Our target was a DNA-binding response regulator of the OmpR family from Phyllobacterium, or possibly one domain of it. The site spread over loops and neighbouring parts of helices and strands, and the binder was a nanobody of 113 residues.

This was the target sequence: MTHLSKILIIVPDRGFRRSIEFALEVEGYKAVSFSTMDAASDEIQASKADCAVIDETALKNDSASWNTLRHVPIPVIMLVDRAHPFPEASFVRFLIKPVFGNALITEIRKLTGDKPDPSDTSLRENP

And this was the starting nanobody: DVQLQASGGGSVQAGGSLRLSCVASQNILSLDYIGWYRQVPGSQRERVALIREDLIFYAGSVEGRFTISRDNAKNSIYLQMNNLKPEDSAVYYCRALGDEMYWGQGTQVTVSS

Predicted complex (target, then binder):
């Protein structure tokens, strides 16, 4: 029984954004996409998505923009051109571009998790 | 793997209080996006309260009535629920992000009018 987890996508480059949308939809996710952080603001705050995929090009390259990510109420996967030092960032997962769909899908699955079914009265033990 | 064990659910009359507890199997300082969620079968899961580092978020429907907190020494996360209403009835889950998102087993809260 599959339910659609919603994944927020914020990627300025249209071709890359569409490629991510397609990959997620093939895997059974609901993708909601934007080209800018500002355009995505209401969706971020509604916090119905399980996580967000954000290309670093959607951020201004300054500390204020990166500090803004601390106020995002859903986990973030950041797509970056190279590894670079950031403040301790347990709230952000990084993937270095070029990113292929399987690497991104793997991280998204980690952030969505194995959600419990409230109608299931059986207790499950972790393996 | 991180295991989360939620408890403290039960039945209470409207206006009453309950305190939910969630014990983590590892140091909760290493976890993030620590929170309480609730779900009625057949409905979407709702975020009730979330701790993100030193920031706390509440659903509008519970703000002022519910308080999330943690006790790092006990590896525990709490949800104090005051002035409970019938619409608060649900299965409550705790979850936290370690290497991946881990969900606790649910605890039932039932509020009778």
């Amino acid at each position: 029984m599959t339910h659609l987890s919603k994944i927020l996508i914020i990627v300025p480059d249209r071709g890359f954004r569409r490629s991510i949308e397609f990959a997620l939809e093939v895997e059974g996710y609901k993708a909601v996409s934007f080209s800018t952080m500002d355009a995505a603001s209401d969706e971020i705050q509604a916090s119905k998505a399980d996580c967000a995929v954000i290309d670093e090009t959607a951020l201004k390259n300054d500390s204020a923009s990166w500090n803004t990510l601390r106020h995002v109420p859903i986990p973030v996967i950041m797509l970056v051109d190279r590894a670079h030092p950031f403040p301790e960032a347990s709230f952000v997962r990084f993937l270095i571009k070029p990113v292929f769909g399987n690497a991104l899908i793997t991280e998204i699955r980690k952030l969505t998790g194995d959600k419990p079914d409230p109608s299931d009265t059986s207790l499950r033990e972790n393996p | 793997d991180v295991q989360l064990q939620a408890s403290g659910g039960g039945s209470v009359q409207a206006g009453g209080s309950l305190r939910l507890s969630c014990v983590a199997s590892q140091n909760i300082l290493s976890l993030d996006y620590i929170g309480w969620y609730r779900q009625v079968p057949g409905s979407q899961r709702e975020r009730v309260a979330l701790i993100r580092e030193d920031l706390i978020f509440y659903a509008g429907s519970v703000e002022g009535r519910f308080t999330i907190s943690r006790d790092n020494a006990k590896n525990s996360i709490y949800l104090q629920m005051n002035n409970l209403k019938p619409e608060d009835s649900a299965v409550y889950y705790c979850r936290a992000l370690g290497d991946e998102m881990y969900w606790g087993q649910g605890t039932q809260v039932t509020v009778s009018s």

Residues were numbered sequentially along each chain, without an antibody scheme. Every structure, and every verdict on whether binding rose, fell or held, was computed rather than measured. Each trial began from the best design so far, the parent.

In the first trial, the aspartate 99 to glycine substitution sharply reduced predicted affinity. In the binder's CDR3, the backbone of Asp99 had hydrogen-bonded to target Arg93, but the variant could not be placed reliably. Glycine could offer the same backbone bond, so its flexibility may have unsettled the loop.

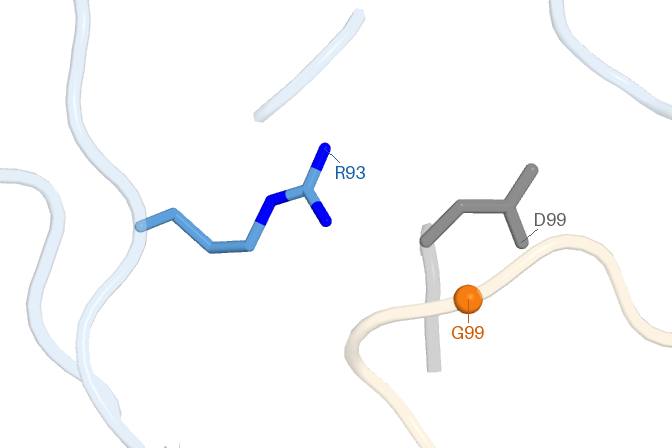
Aspartate 99 to glycine near target Arg93, with the old side chain gray, the new one orange and the target blue. Here and below, any dashes link polar atoms that lie close in one sampled model; the text counts only contacts that most of the models share.

It seemed that the methionine 101 to tyrosine variant bound far less strongly than the parent in the model. In CDR3, Met101 had rested on target Leu111 and bonded backbone to backbone with Lys110. No dependable complex emerged, perhaps because a rigid ring could not fit where the flexible chain had.

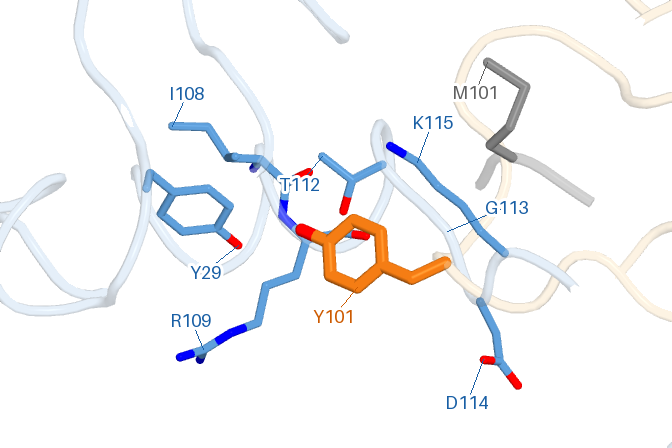
Methionine 101 to tyrosine, overlaid on the earlier pose, near target Ile108, Arg109 and Thr112.

If glycine 98 to leucine and glutamate 100 to tyrosine were made together, binding was expected to be better. Binder position 98 kept its backbone bond to target Arg93, while Tyr100 stayed against target Lys110, reached Gly113 and hydrogen-bonded to Asp114. A like-charge encounter between binder Arg45 and target Lys115 also disappeared. Neither CDR3 mutation could be credited alone, and both were carried forward.

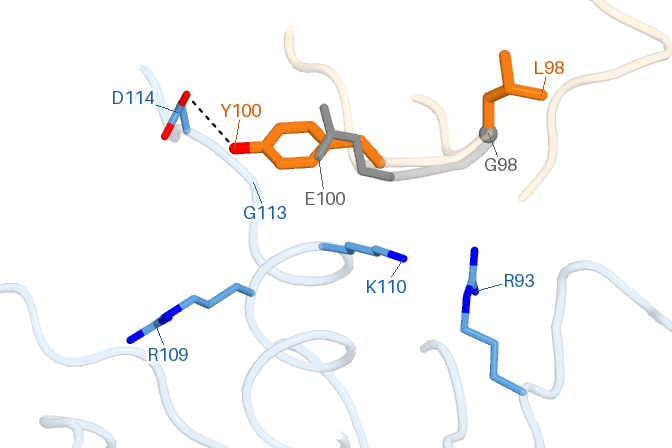
Glycine 98 to leucine and glutamate 100 to tyrosine, with target Arg93, Lys110 and Asp114.

The tyrosine 33 to glutamate variant was built from this parent, and was predicted to be the stronger binder. The CDR1 ring had lain against target Ile74, Pro75 and Phe91, whereas glutamate only grazed the last two. The nanobody shifted, and its Asp32, Gln44 and Arg47 gained hydrogen bonds to the target's backbone. Removing bulk may have allowed that reseating, and the variant became the parent.

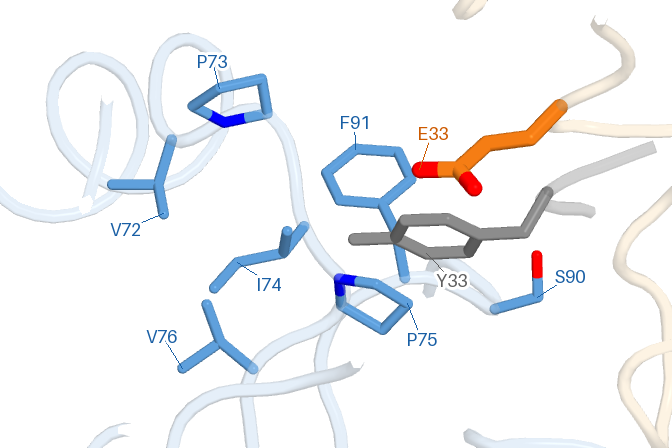
Tyrosine 33 to glutamate beside target Ile74, Pro75 and Phe91.

As a variant of the parent, tyrosine 100 to aspartate was a much weaker predicted binder. The ring had leaned on target Lys110, which aspartate scarcely reached. The pose moved, and binder Leu97 left target Pro75. Reach apparently mattered more than complementary charge.

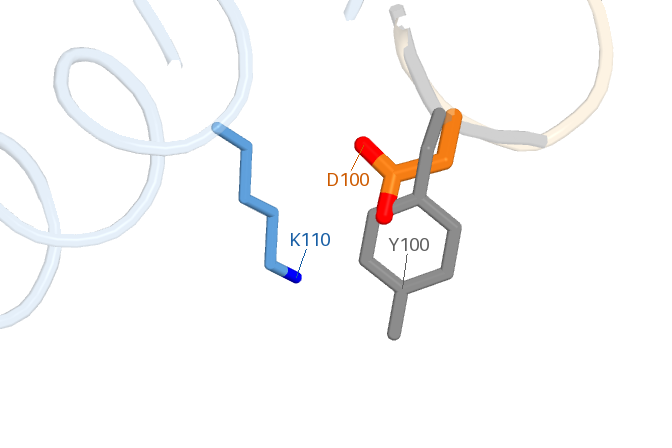
Tyrosine 100 to aspartate near target Lys110, with the old binder overlaid on the new pose.

The paired substitutions arginine 52 to glutamate and alanine 59 to tyrosine greatly reduced computed affinity. In CDR2, Arg52 had bonded to the backbone of target Arg70, Val72 and Ile74, while Ala59 only brushed target Ser47. No trustworthy pose remained. Glutamate's inability to donate those bonds was a plausible cause, although the tyrosine could have contributed.

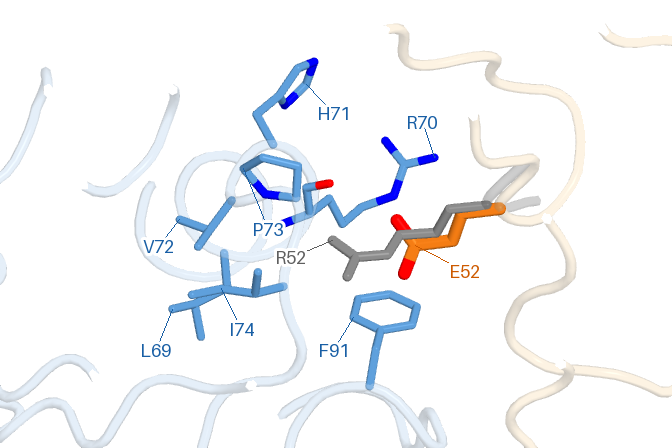
Arginine 52 to glutamate, overlaid on the earlier pose, near target Arg70, Val72 and Ile74.

The variant with leucine 97 to isoleucine and aspartate 99 to glycine seemed, by prediction, to bind far less strongly. Binder Leu97 had nestled among target Pro75, Ser90, Phe91 and Leu111, and binder Asp99 had bonded to Arg93. Placement was now uncertain, but glycine alone had done that earlier, so we learned little about isoleucine.

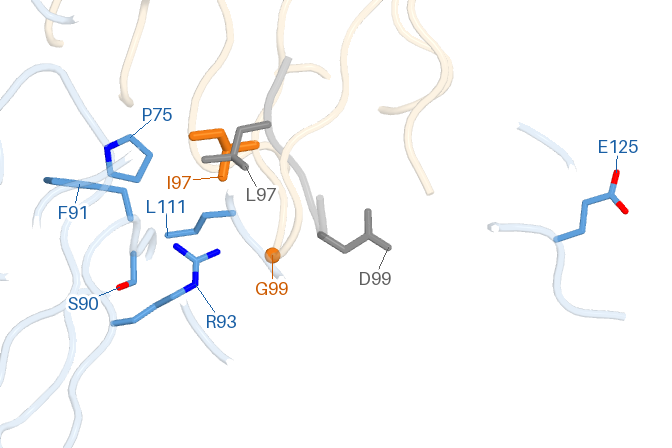
Leucine 97 to isoleucine and aspartate 99 to glycine, with target Pro75, Phe91, Arg93 and Leu111.

With glutamate 33 to aspartate, binding was predicted to improve. Both side chains only skimmed the target around Pro75 and Phe91. However, binder Leu50 regained target Pro73, and binder Arg52 added a bond to the backbone of Leu69. The shorter side chain may have let CDR2 settle closer, and it was carried forward.

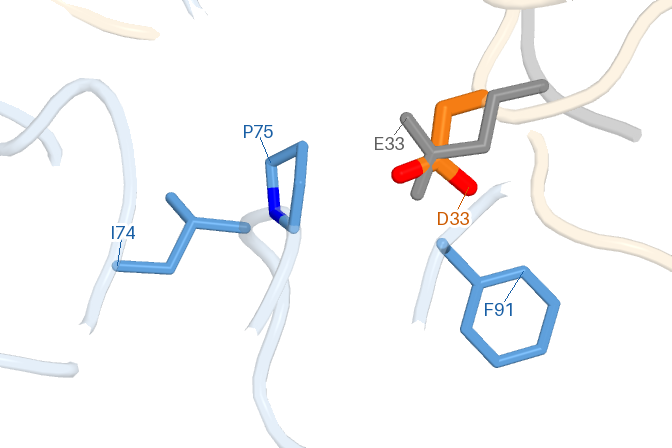
Glutamate 33 to aspartate beside target Ile74, Pro75 and Phe91.

The methionine 101 to isoleucine variant came next, and was modelled as neither stronger nor weaker. Isoleucine kept the backbone bond to target Lys110 and the contact with Leu111, but gave up Pro75 and Thr112. With framework contacts rearranging, that apparently sufficed. The parent kept methionine.

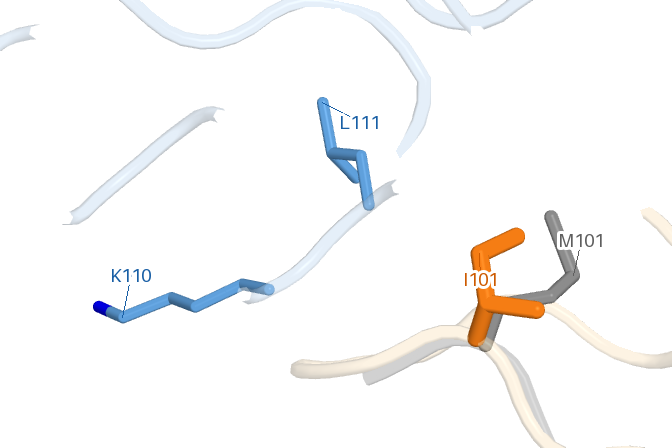
Methionine 101 to isoleucine near target Lys110 and Leu111, with the old binder overlaid on the new pose.

As a lone mutation, arginine 52 to isoleucine gave a far weaker predicted binder. Arginine had touched target Phe91 and bonded to the backbone of Leu69, Arg70, Val72 and Ile74. Isoleucine yielded no convincing complex, probably because a hydrocarbon side chain had nothing to donate to those carbonyls.

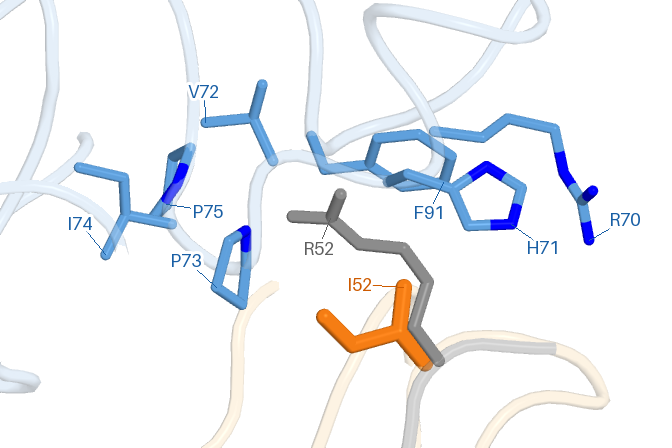
Arginine 52 to isoleucine, overlaid on the earlier pose, near target Arg70, Val72 and Phe91.

The leucine 50 to methionine substitution was about neutral for predicted affinity. Either CDR2 side chain lay against target Pro73, suggesting that both supplied enough nonpolar surface. Leucine stayed.

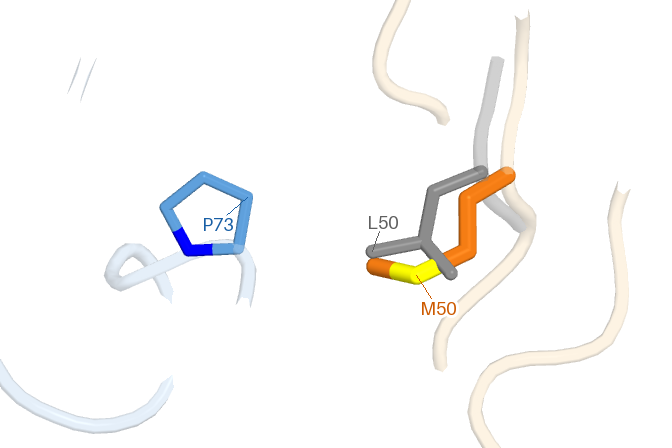
Leucine 50 to methionine beside target Pro73.

It seemed that the variant with leucine 98 to threonine and aspartate 99 to asparagine bound about as strongly as the parent in the model. The bonds to target Ser90 and Arg93 came from the binder's backbone and survived, which probably explained the tolerance. Neither mutation was kept.

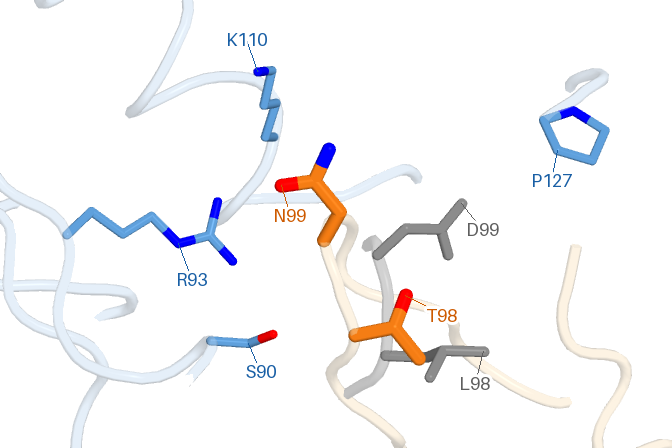
Leucine 98 to threonine and aspartate 99 to asparagine, with target Ser90 and Arg93.

If arginine 52 to isoleucine was combined with leucine 55 to aspartate, binding was expected to be far poorer. In CDR2, Leu55 had covered target Arg70 and His71, beside the backbone that binder Arg52 held. Again no reliable pose emerged, and since isoleucine alone had that effect, aspartate's share remained unknown.

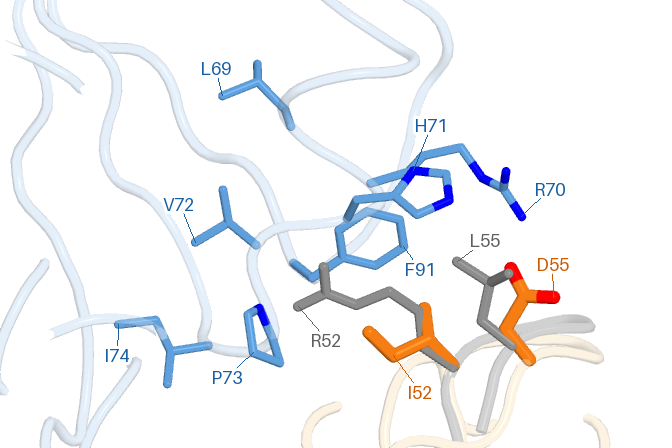
Arginine 52 to isoleucine and leucine 55 to aspartate, overlaid on the earlier pose, near target Arg70 and His71.

The tyrosine 100 to arginine variant, built from the same parent, was computed to be neither stronger nor weaker. Arginine lay along target Lys110 as tyrosine had, despite the like charge, again suggesting that length counted most. Tyrosine remained.

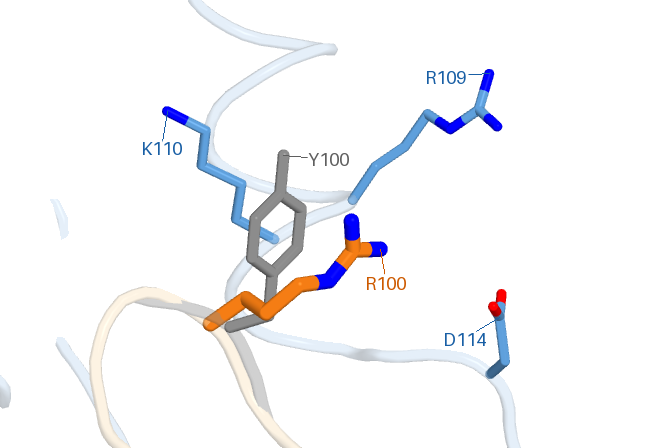
Tyrosine 100 to arginine near target Lys110 and Asp114, with the old binder overlaid on the new pose.

As a variant of the parent, aspartate 32 to isoleucine was a weaker predicted binder. In CDR1, Asp32 had hydrogen-bonded to the side chain and backbone of target Ser90. Isoleucine still touched Ser90 and Phe91 without those bonds, but binder Leu97 lost contact with both residues. Branching near the backbone may have disturbed that packing.

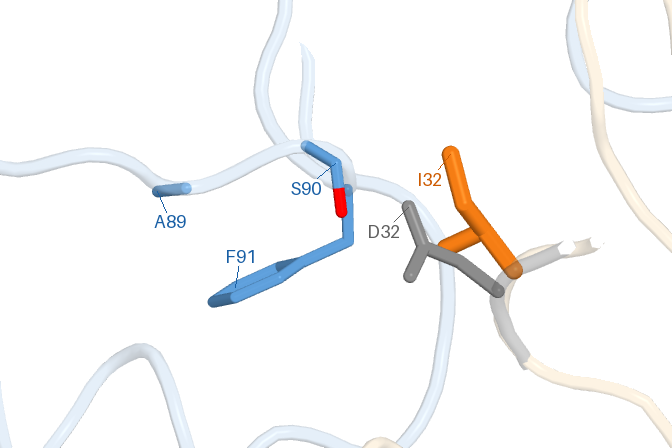
Aspartate 32 to isoleucine beside target Ala89, Ser90 and Phe91.

The leucine 98 to arginine substitution left predicted affinity about unchanged. The binder's backbone here still bonded to target Arg93, though no longer to Ser90, so the latter bond appeared dispensable. The parent stood.

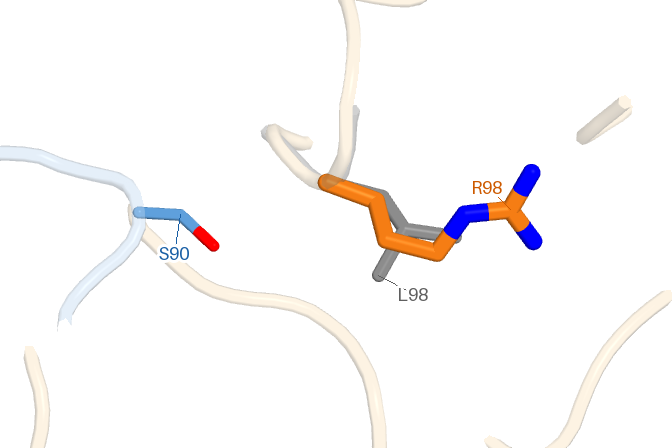
Leucine 98 to arginine beside target Ser90.

The variant with aspartate 32 to glutamate and aspartate 33 to glutamate seemed to bind far less strongly in the model. Binder Glu32 traded the hydrogen bonds to target Ser90 for a salt bridge with Arg93, while binder Glu33 hardly met Pro75. The CDR2 contacts gained by shortening position 33 vanished, so that reversal probably contributed, though the two effects were not separated.

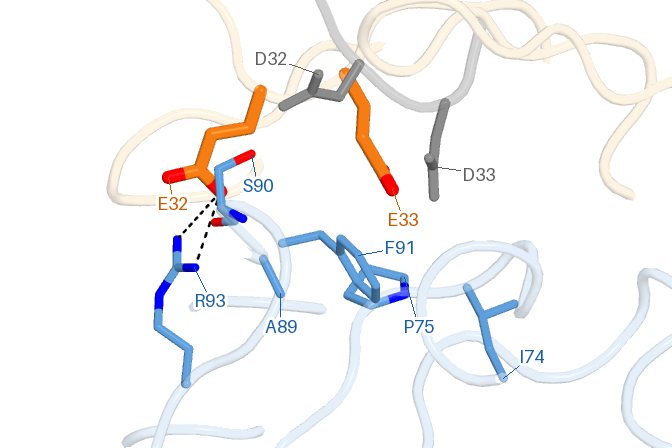
Aspartates 32 and 33 to glutamate, with target Pro75, Ser90 and Arg93.

If aspartate 32 to methionine was made, binding was expected to be comparable. Methionine lost the bonds to target Ser90 but stayed against Phe91, as did binder Leu97. Those bonds thus appeared inessential, perhaps because flexible nonpolar packing compensated. Aspartate was retained.

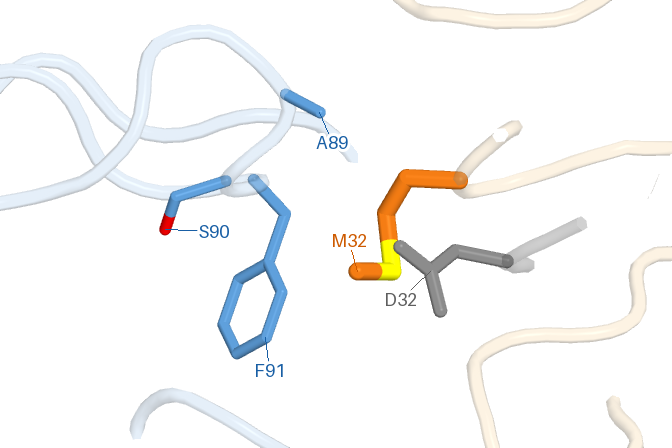
Aspartate 32 to methionine beside target Ala89, Ser90 and Phe91.

The best design overall came from the eighth trial. It carried tyrosine 33 to aspartate, glycine 98 to leucine and glutamate 100 to tyrosine, and was predicted to bind far better than the start, with a confidently modelled interface.

This was its sequence: DVQLQASGGGSVQAGGSLRLSCVASQNILSLDDIGWYRQVPGSQRERVALIREDLIFYAGSVEGRFTISRDNAKNSIYLQMNNLKPEDSAVYYCRALLDYMYWGQGTQVTVSS

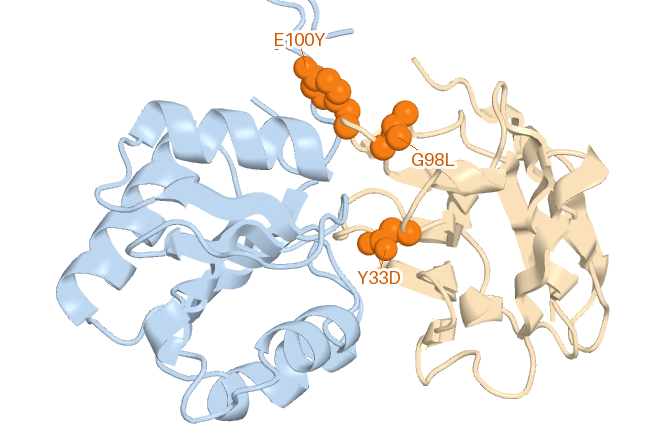
The final complex, with the target pale blue, the binder pale orange and side chains that differ from the start as orange spheres.

So what did this target want? The predictions favored arginine at binder position 52, donating hydrogen bonds to the target's backbone between Leu69 and Ile74. Nearby, they favored a short aspartate at binder position 33, and leucine or methionine at 50 against target Pro73. Binder Glu53 and Asp54 formed salt bridges with target Arg70, and framework Arg45 and Arg47 added polar contacts, but none of these was varied.

In CDR3, the favored design had Leu97 against target Phe91 and Leu111, and backbone bonds from binder positions 98 and 99 to target Arg93, with some freedom of side chain. The predictions preferred a long side chain at binder position 100 to reach target Lys110, and methionine or isoleucine at 101 against target Leu111. In CDR1, position 32 accepted aspartate or methionine.

On the binder, the predictions argued against replacing Arg52, and against glycine at 99, aspartate at 100, tyrosine at 101, isoleucine at 32, or glutamate at both 32 and 33. Overall, they favored holding the target's exposed backbone, with side chains sized to fit around it.